Mutating a nanobody against a Mesorhizobium HNH domain-containing protein

The target is an HNH domain-containing protein from an unclassified Mesorhizobium, possibly a single domain of it: MVTSYNLSEEQFRAITKLGADASGREGERSEEEGARRLRLHWAIERKPQLVAAFKASLTSFACTVCGFDFERTYKERGIGFIECHHTKPVAEIRPGEKTRLSDLRAVSSNCHQMLHRKPMLMVEELRDVVEGK

The starting nanobody, numbered sequentially along its chain, is: EVQLQASGGGLVQPGGSLRLSCAASGITFIGLPASWYRQAPGKQREVVATIVEIEPALYQDSVEGRFTISRDMAKNTVYLQMNSLKPEDTAVYFCNAFNDGEPPKRYWGQGTQVTVSS

Predicted structure:
């Protein structure tokens, strides 16, 4: 059994190869690269063990962008709910590189979707938008 | 009743090593995330490392490469191997288990003091 908190070289190559396999379909490199990077972000953010470890590290379940607290708004239904956002640009991730706590942020579902719109924003940049800066 | 017992702290010189242990009773670490936190005087408690099973382990930037969190399922124990210790690592270290149920619940151990002489 192989377990990893980072993409292995094989996983990284497979994802990159999917984009490259589309290159028998050449000329779409920019848009397909953007879509490939977005898929990598979502794949990292959806790893169950990574999300569990991240949530275990939190002392607050409020969104780091906008402060939204699912428990405060939705009461019992919102207890313990928060999304995990991987902030490091996937182009900067090297094969075998381990995910750090500093790479992860707790975010509301709304802010998580906003962070992933093109062009992707850093958490601080989206926070500036929310604050009217 | 759930109890976590942290031990292994002490006084070491810079560059030295310590291994902290956190033994659990009344709860099993199998399937539960476990974490080490630390709190220096006058500072907020901060997460140092967290692990679910064998991997993934997540580390604070300042300790990555130097600290290793691990667990022994047979002994129901979580460890923090601390190498290349620096004065900045001086703090009380706490272990924690997190049950992400409804509602989520955290279990804290007693702290153990780690002092790295300057």

All structures and binding outcomes here are computed predictions, not laboratory measurements.

Q: How does the starting nanobody respond to p.Tyr59Arg in CDR2 with p.Phe98Met and p.Pro103Ala in CDR3?

A: The candidate ranks worse, so the start remains the running best. Originally, Tyr59 forms a backbone hydrogen bond with target Leu101, Phe98 rests against target Lys55 and Ala56, and Pro103 meets target Ile79. The candidate has no reliable docking, leaving the cause unresolved.

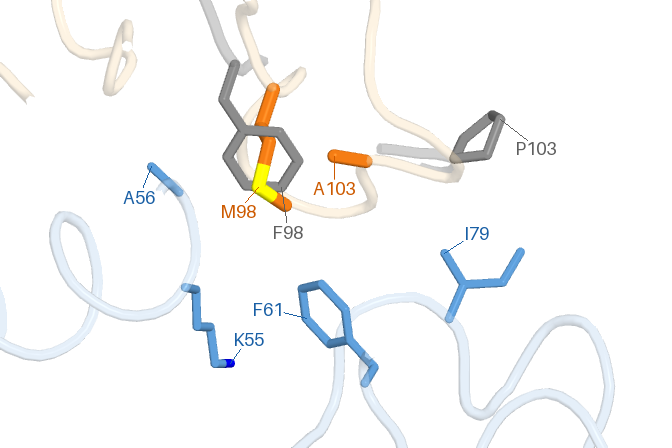
Mutations p.Phe98Met and p.Pro103Ala, with old side chains gray, new ones orange, and target Lys55, Ala56, Phe61 and Ile79 blue. Only one of the repeated predictions is pictured each time, with dashes for its possible hydrogen bonds; the text follows the consensus of the predictions, so the two can differ.

Q: What follows from p.Ala34Met in CDR1 and p.Pro104Met in CDR3?

A: The modelled interface improves, and both are kept. Position 34 has no lasting target contact either way. Pro104 reached target Ile79, whereas the longer, flexible Met104 also reaches Phe61 and Gly80, although binder Pro103 loses Ile79. Extra nonpolar contact is a plausible explanation, but neither mutation is isolated.

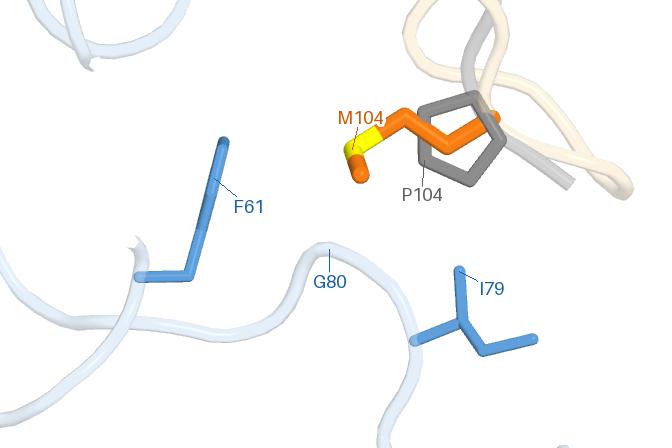
Mutation p.Pro104Met beside target Phe61, Ile79 and Gly80.

Q: What about p.Ala57Thr in CDR2 with p.Asp100Asn in CDR3?

A: This pair is expected to enhance affinity and joins the running best. Thr57 grazes target Thr99, where alanine had no steady partner. Neutral Asn100 gives up aspartate's salt bridge to target Lys55, only brushing it and Gly80, so that bridge appears dispensable. Binder Thr50 replaces Tyr37 as a hydrogen-bond partner of target Ser57, and binder Leu58 gains target Leu104.

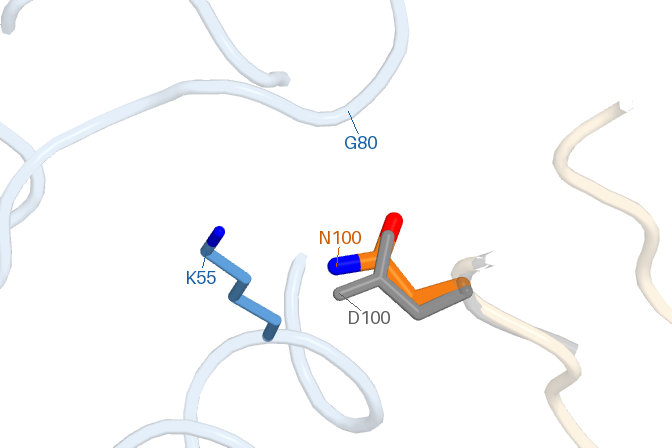
Mutation p.Asp100Asn with target Lys55 and Gly80.

Q: How does p.Ser35Met in CDR1 fare?

A: It brings a large predicted loss and is dropped. Serine skims target Ala56, while methionine presses against it. Hydrogen bonds disappear between binder Thr50 and target Ser57, and between binder Arg106 and the target Lys55 backbone. The added bulk probably pushes the surfaces out of register.

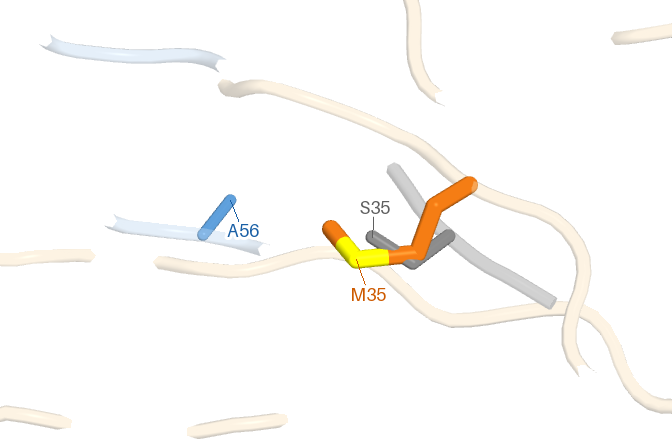
Mutation p.Ser35Met next to target Ala56.

Q: What does p.Pro56Tyr do in CDR2?

A: It ranks better and is carried forward. Proline lay against target Tyr5 and Gln49. Tyrosine leaves Tyr5 but spans target Thr3, Ser4, Gln49, Leu50 and Ala53. Its broad ring seems well suited to the surface where the target's N-terminal segment meets a helix.

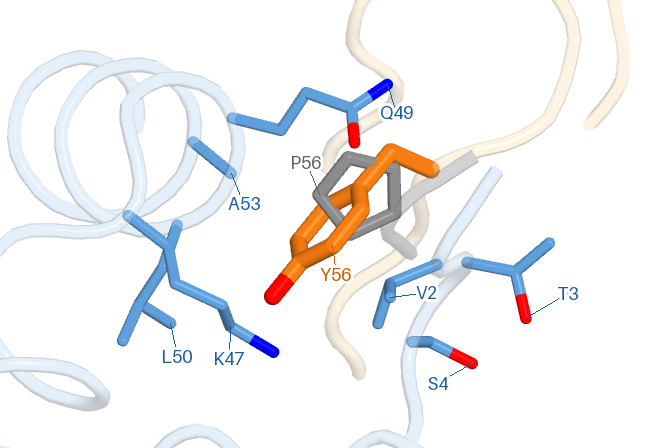
Mutation p.Pro56Tyr among target Thr3, Ser4, Gln49, Leu50 and Ala53.

Q: Do p.Thr28Ser in CDR1 and p.Ile54Asp in CDR2 matter?

A: The ranking is essentially unchanged, and neither is adopted. Neither position holds a target contact before or after. Elsewhere, binder Leu58 gains target Phe54 while binder Met104 loses target Ile79.

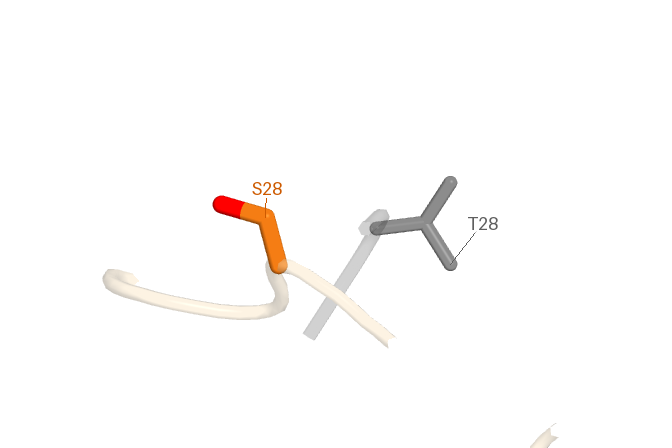
Mutation p.Thr28Ser, with no target residue near enough to draw.

Q: What happens with p.Ser35Tyr in CDR1 and p.Tyr59Glu in CDR2?

A: The modelled interface deteriorates sharply, and the running best stands. No dependable complex emerges to show what becomes of the contacts with target Ala56 and Leu101. Crowding at binder position 35 would fit the methionine result, but Glu59 may contribute.

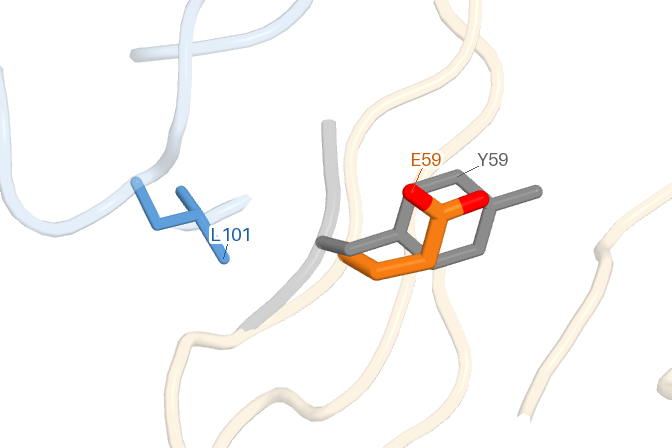
Mutation p.Tyr59Glu overlaid on the earlier design's pose, near target Leu101.

Q: And p.Ser35Arg with p.Tyr59Gly?

A: This candidate ranks far worse and is discarded. Its placement is too uncertain to read contacts. Arginine again adds bulk near target Ala56, and glycine might loosen the backbone that pairs with target Leu101, but their effects cannot be separated.

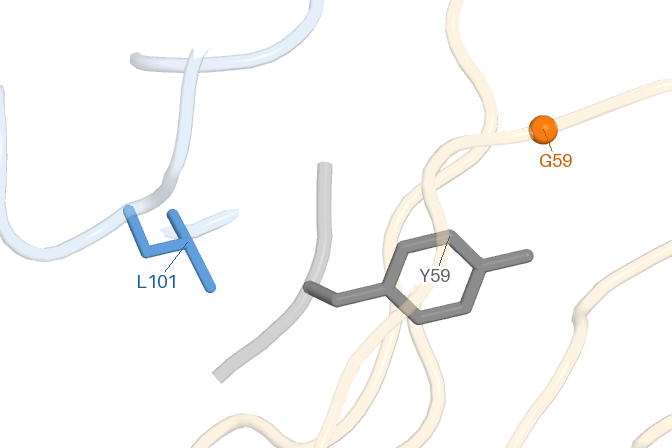
Mutation p.Tyr59Gly superimposed on the earlier design's pose, beside target Leu101.

Q: What does p.Ile54Asp do alone?

A: Predicted affinity stays about level, so the running best is retained. Neither side chain engages the target, which may explain why a charge is tolerated. Binder Met104 again loses target Ile79 without evident cost.

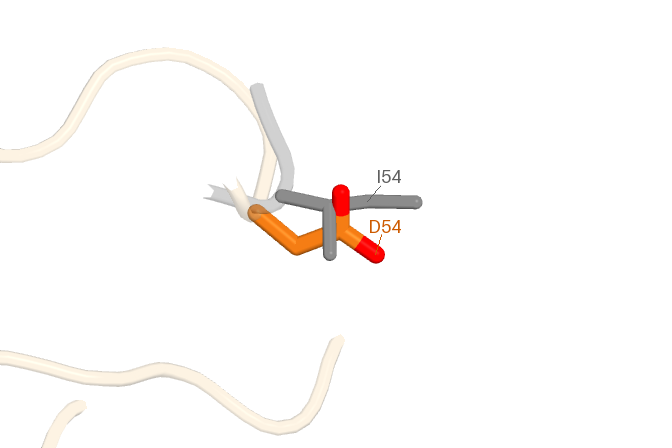
Mutation p.Ile54Asp, with no target residue within drawing range.

Q: How do p.Tyr56Leu in CDR2 and p.Asn96Leu and p.Phe98Leu in CDR3 fare together?

A: They are expected to reduce affinity and are left behind. Leu56 reaches only target Tyr5 and Gln49, giving up tyrosine's wider coverage. Leu96 sits more firmly against target Ala56 than asparagine did, and Leu98 keeps target Lys55 and Ala56. Binder Arg106 loses its hydrogen bonds to those residues' backbone, and new bonds from binder Ser35 and Tyr37 apparently fail to compensate.

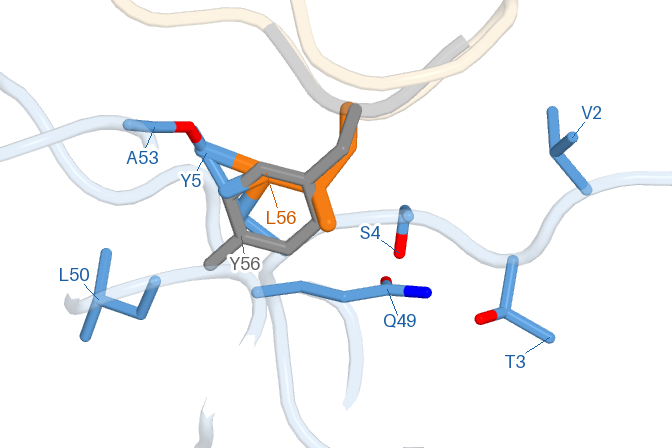
Mutation p.Tyr56Leu with target Thr3, Ser4, Tyr5, Gln49, Leu50 and Ala53.

Q: What comes of p.Thr57Arg in CDR2 plus p.Phe98Glu in CDR3?

A: The predicted loss is large, and both are rejected. Thr57 lightly met target Ser4 and Thr99, and Phe98 covered target Lys55 and Ala56. The candidate cannot be placed with confidence. Glutamate might pair with lysine in principle, but it sacrifices a nonpolar ring, and Arg57 could also be responsible.

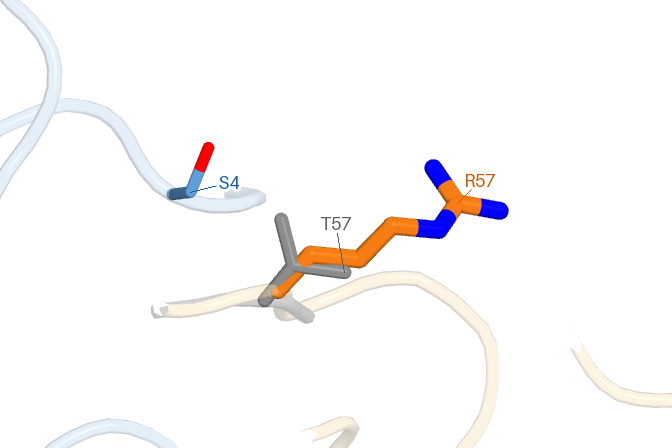
Mutation p.Thr57Arg laid onto the earlier design's pose, near target Ser4.

Q: What is the effect of p.Glu102Asp in CDR3?

A: It ranks about the same and is not kept. Glutamate had no stable partner, while the shorter aspartate just reaches target Glu76 and Ile79. Binder Phe98 gains target Phe61 and binder Asn100 bonds to the target Gly80 backbone, but binder Met104 loses Ile79.

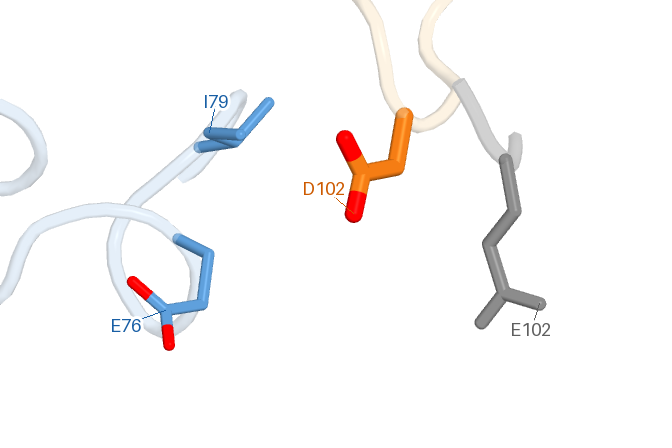
Mutation p.Glu102Asp near target Glu76 and Ile79.

Q: How does p.Pro33Met in CDR1 turn out?

A: The candidate ranks much worse and is set aside. Proline sits against Ala56 on the target helix, whereas the methionine version finds no convincing binding position. Proline's compact shape, its restraint on the loop, or both probably matter.

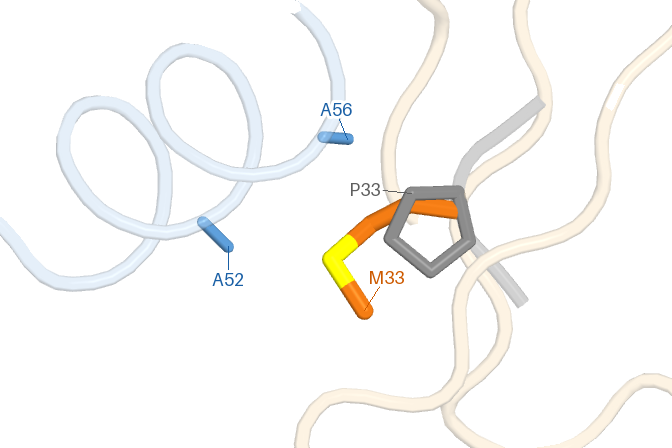
Mutation p.Pro33Met with target Ala52 and Ala56.

Q: What results from p.Ile30Arg in CDR1, p.Ile54Asp in CDR2 and p.Pro103Val in CDR3?

A: There is a predicted gain, and all three enter the running best. Positions 30 and 54 remain out of contact, while Val103 grazes target Ile79, which Pro103 no longer reached. Binder Leu58 gains target Phe54, binder Phe98 gains target Phe61, and binder Asn100 bonds to the target Gly80 backbone; binder Met104 loses Ile79. Similar shifts accompanied neutral candidates, so they do not fully explain the gain. Asp54 alone was neutral, suggesting a role for Arg30, Val103 or the combination.

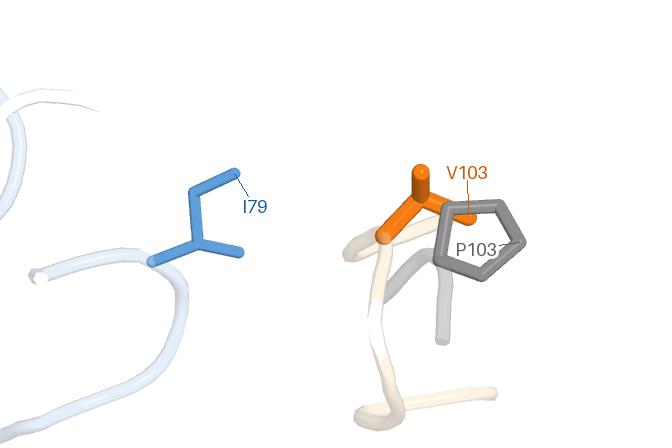
Mutation p.Pro103Val beside target Ile79.

Q: What about p.Tyr56Asn and p.Leu58Val in CDR2 with p.Asn100Ser in CDR3?

A: The modelled interface deteriorates greatly, and none is kept. No trustworthy arrangement is found. All three side chains shrink, plausibly weakening Tyr56's broad coverage, Leu58's fit against target Ala53, Phe54, Thr99 and Leu104, and Asn100's bond to target Gly80.

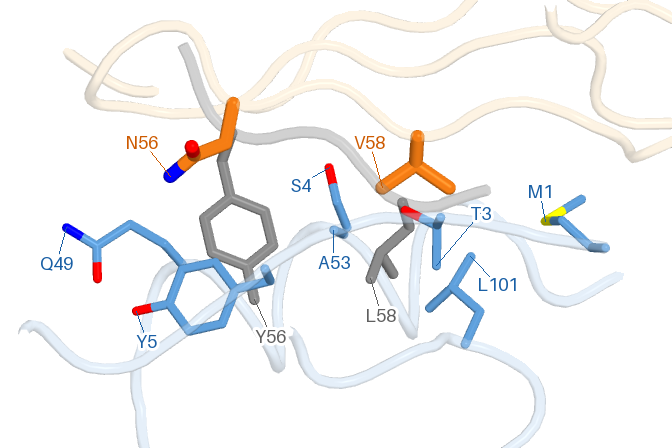
Mutations p.Leu58Val and p.Tyr56Asn with target Thr3, Ser4, Gln49, Ala53 and Leu101.

Q: How does p.Tyr59Asp in CDR2 combine with p.Met104Thr in CDR3?

A: The pair ranks worse, leaving the running best in place. Asp59 preserves the backbone bond to target Leu101 and adds a salt bridge to target Lys98. The shorter Thr104 loses target Phe61 and only skims Ile79 and Gly80. Losing that nonpolar contact or the Tyr59 ring may outweigh the new charge pair.

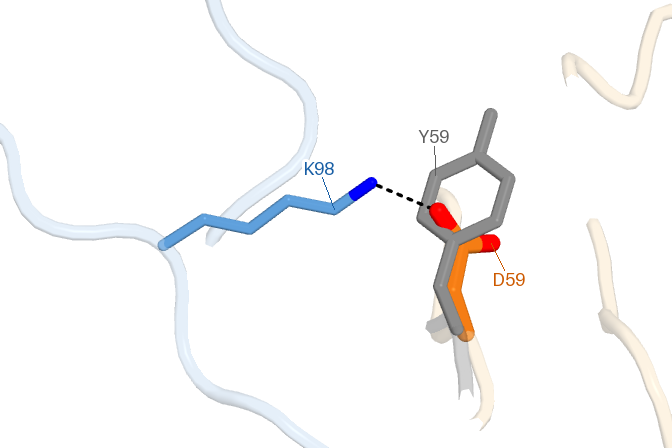
Mutation p.Tyr59Asp with target Lys98.

Q: What follows from p.Asp54Thr in CDR2 and p.Phe98Lys in CDR3?

A: They are expected to reduce affinity greatly and are dropped. Position 54 still has no partner. Lys98 keeps target Ala56 but loses Lys55 and Phe61, while binder Asn100 loses target Gly80 and binder Tyr56 loses target Leu50. Replacing a ring with a positive charge near target Lys55 is the likelier cause, though it is not isolated.

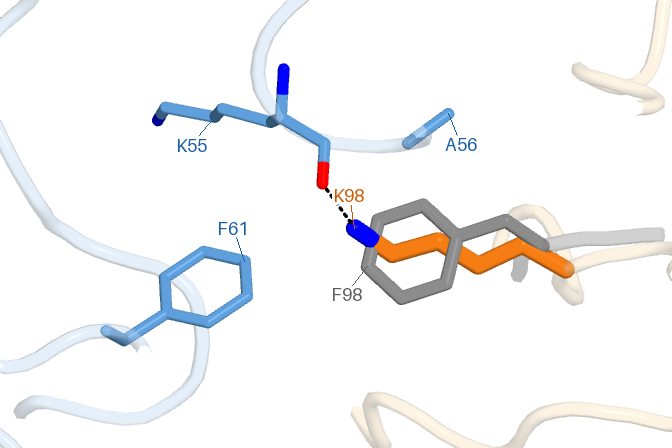
Mutation p.Phe98Lys with target Lys55, Ala56 and Phe61.

Q: What does p.Thr50Val do in CDR2?

A: The ranking holds roughly steady, and threonine stays. The similarly shaped valine keeps target Ala53 and touches target Ser57, but lacks the hydroxyl to bond with it. Binder Tyr37 gains a bond to that serine's backbone, perhaps compensating, while binder Leu58 loses target Phe54 and Leu104.

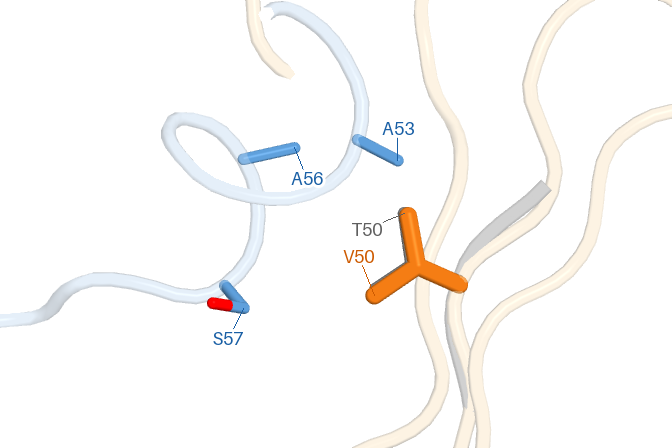
Mutation p.Thr50Val with target Ala53, Ala56 and Ser57.

The overall best carries p.Ile30Arg, p.Ala34Met, p.Ile54Asp, p.Pro56Tyr, p.Ala57Thr, p.Asp100Asn, p.Pro103Val and p.Pro104Met. It ranks far better than the start, with moderate confidence in its predicted interface. Its sequence is: EVQLQASGGGLVQPGGSLRLSCAASGITFRGLPMSWYRQAPGKQREVVATIVEDEYTLYQDSVEGRFTISRDMAKNTVYLQMNSLKPEDTAVYFCNAFNNGEVMKRYWGQGTQVTVSS

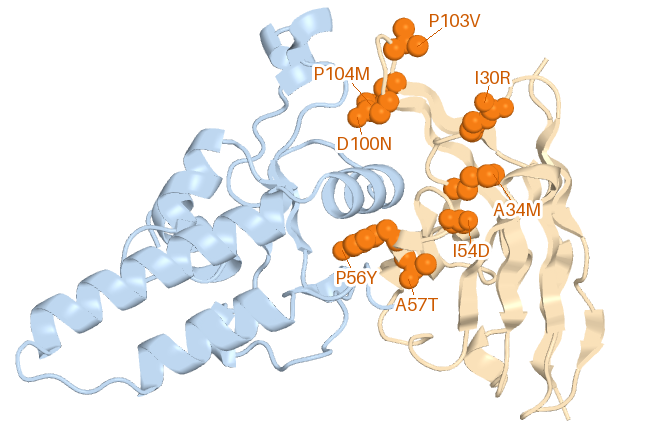
The whole final complex, with the target pale blue, the binder pale orange, and side chains differing from the start as orange spheres.

The predictions favor a close fit around the target helix bearing Ala52, Ala53 and Ala56, with compact binder residues there: Pro33, Ser35, Val52, and threonine or valine at 50. They favor a broad aromatic at binder position 56, and Leu58 against target Phe54 and Leu104. Binder Phe98 and Met104 provide nonpolar cover for target Phe61, although their support comes only from combined mutations.

The favored design also keeps hydrogen bonds from binder Tyr37 and Arg106 to the target backbone around Ala56, from binder Tyr59 and Asp61 to target Leu101 and Ser102, and from binder Asn100 to target Gly80. The predictions most clearly discourage methionine at binder positions 33 and 35, and probably other bulky residues at 35. More tentatively, they discourage charge at 98, replacing Tyr59, shrinking 56 or 58, and trading nonpolar contact for a salt bridge.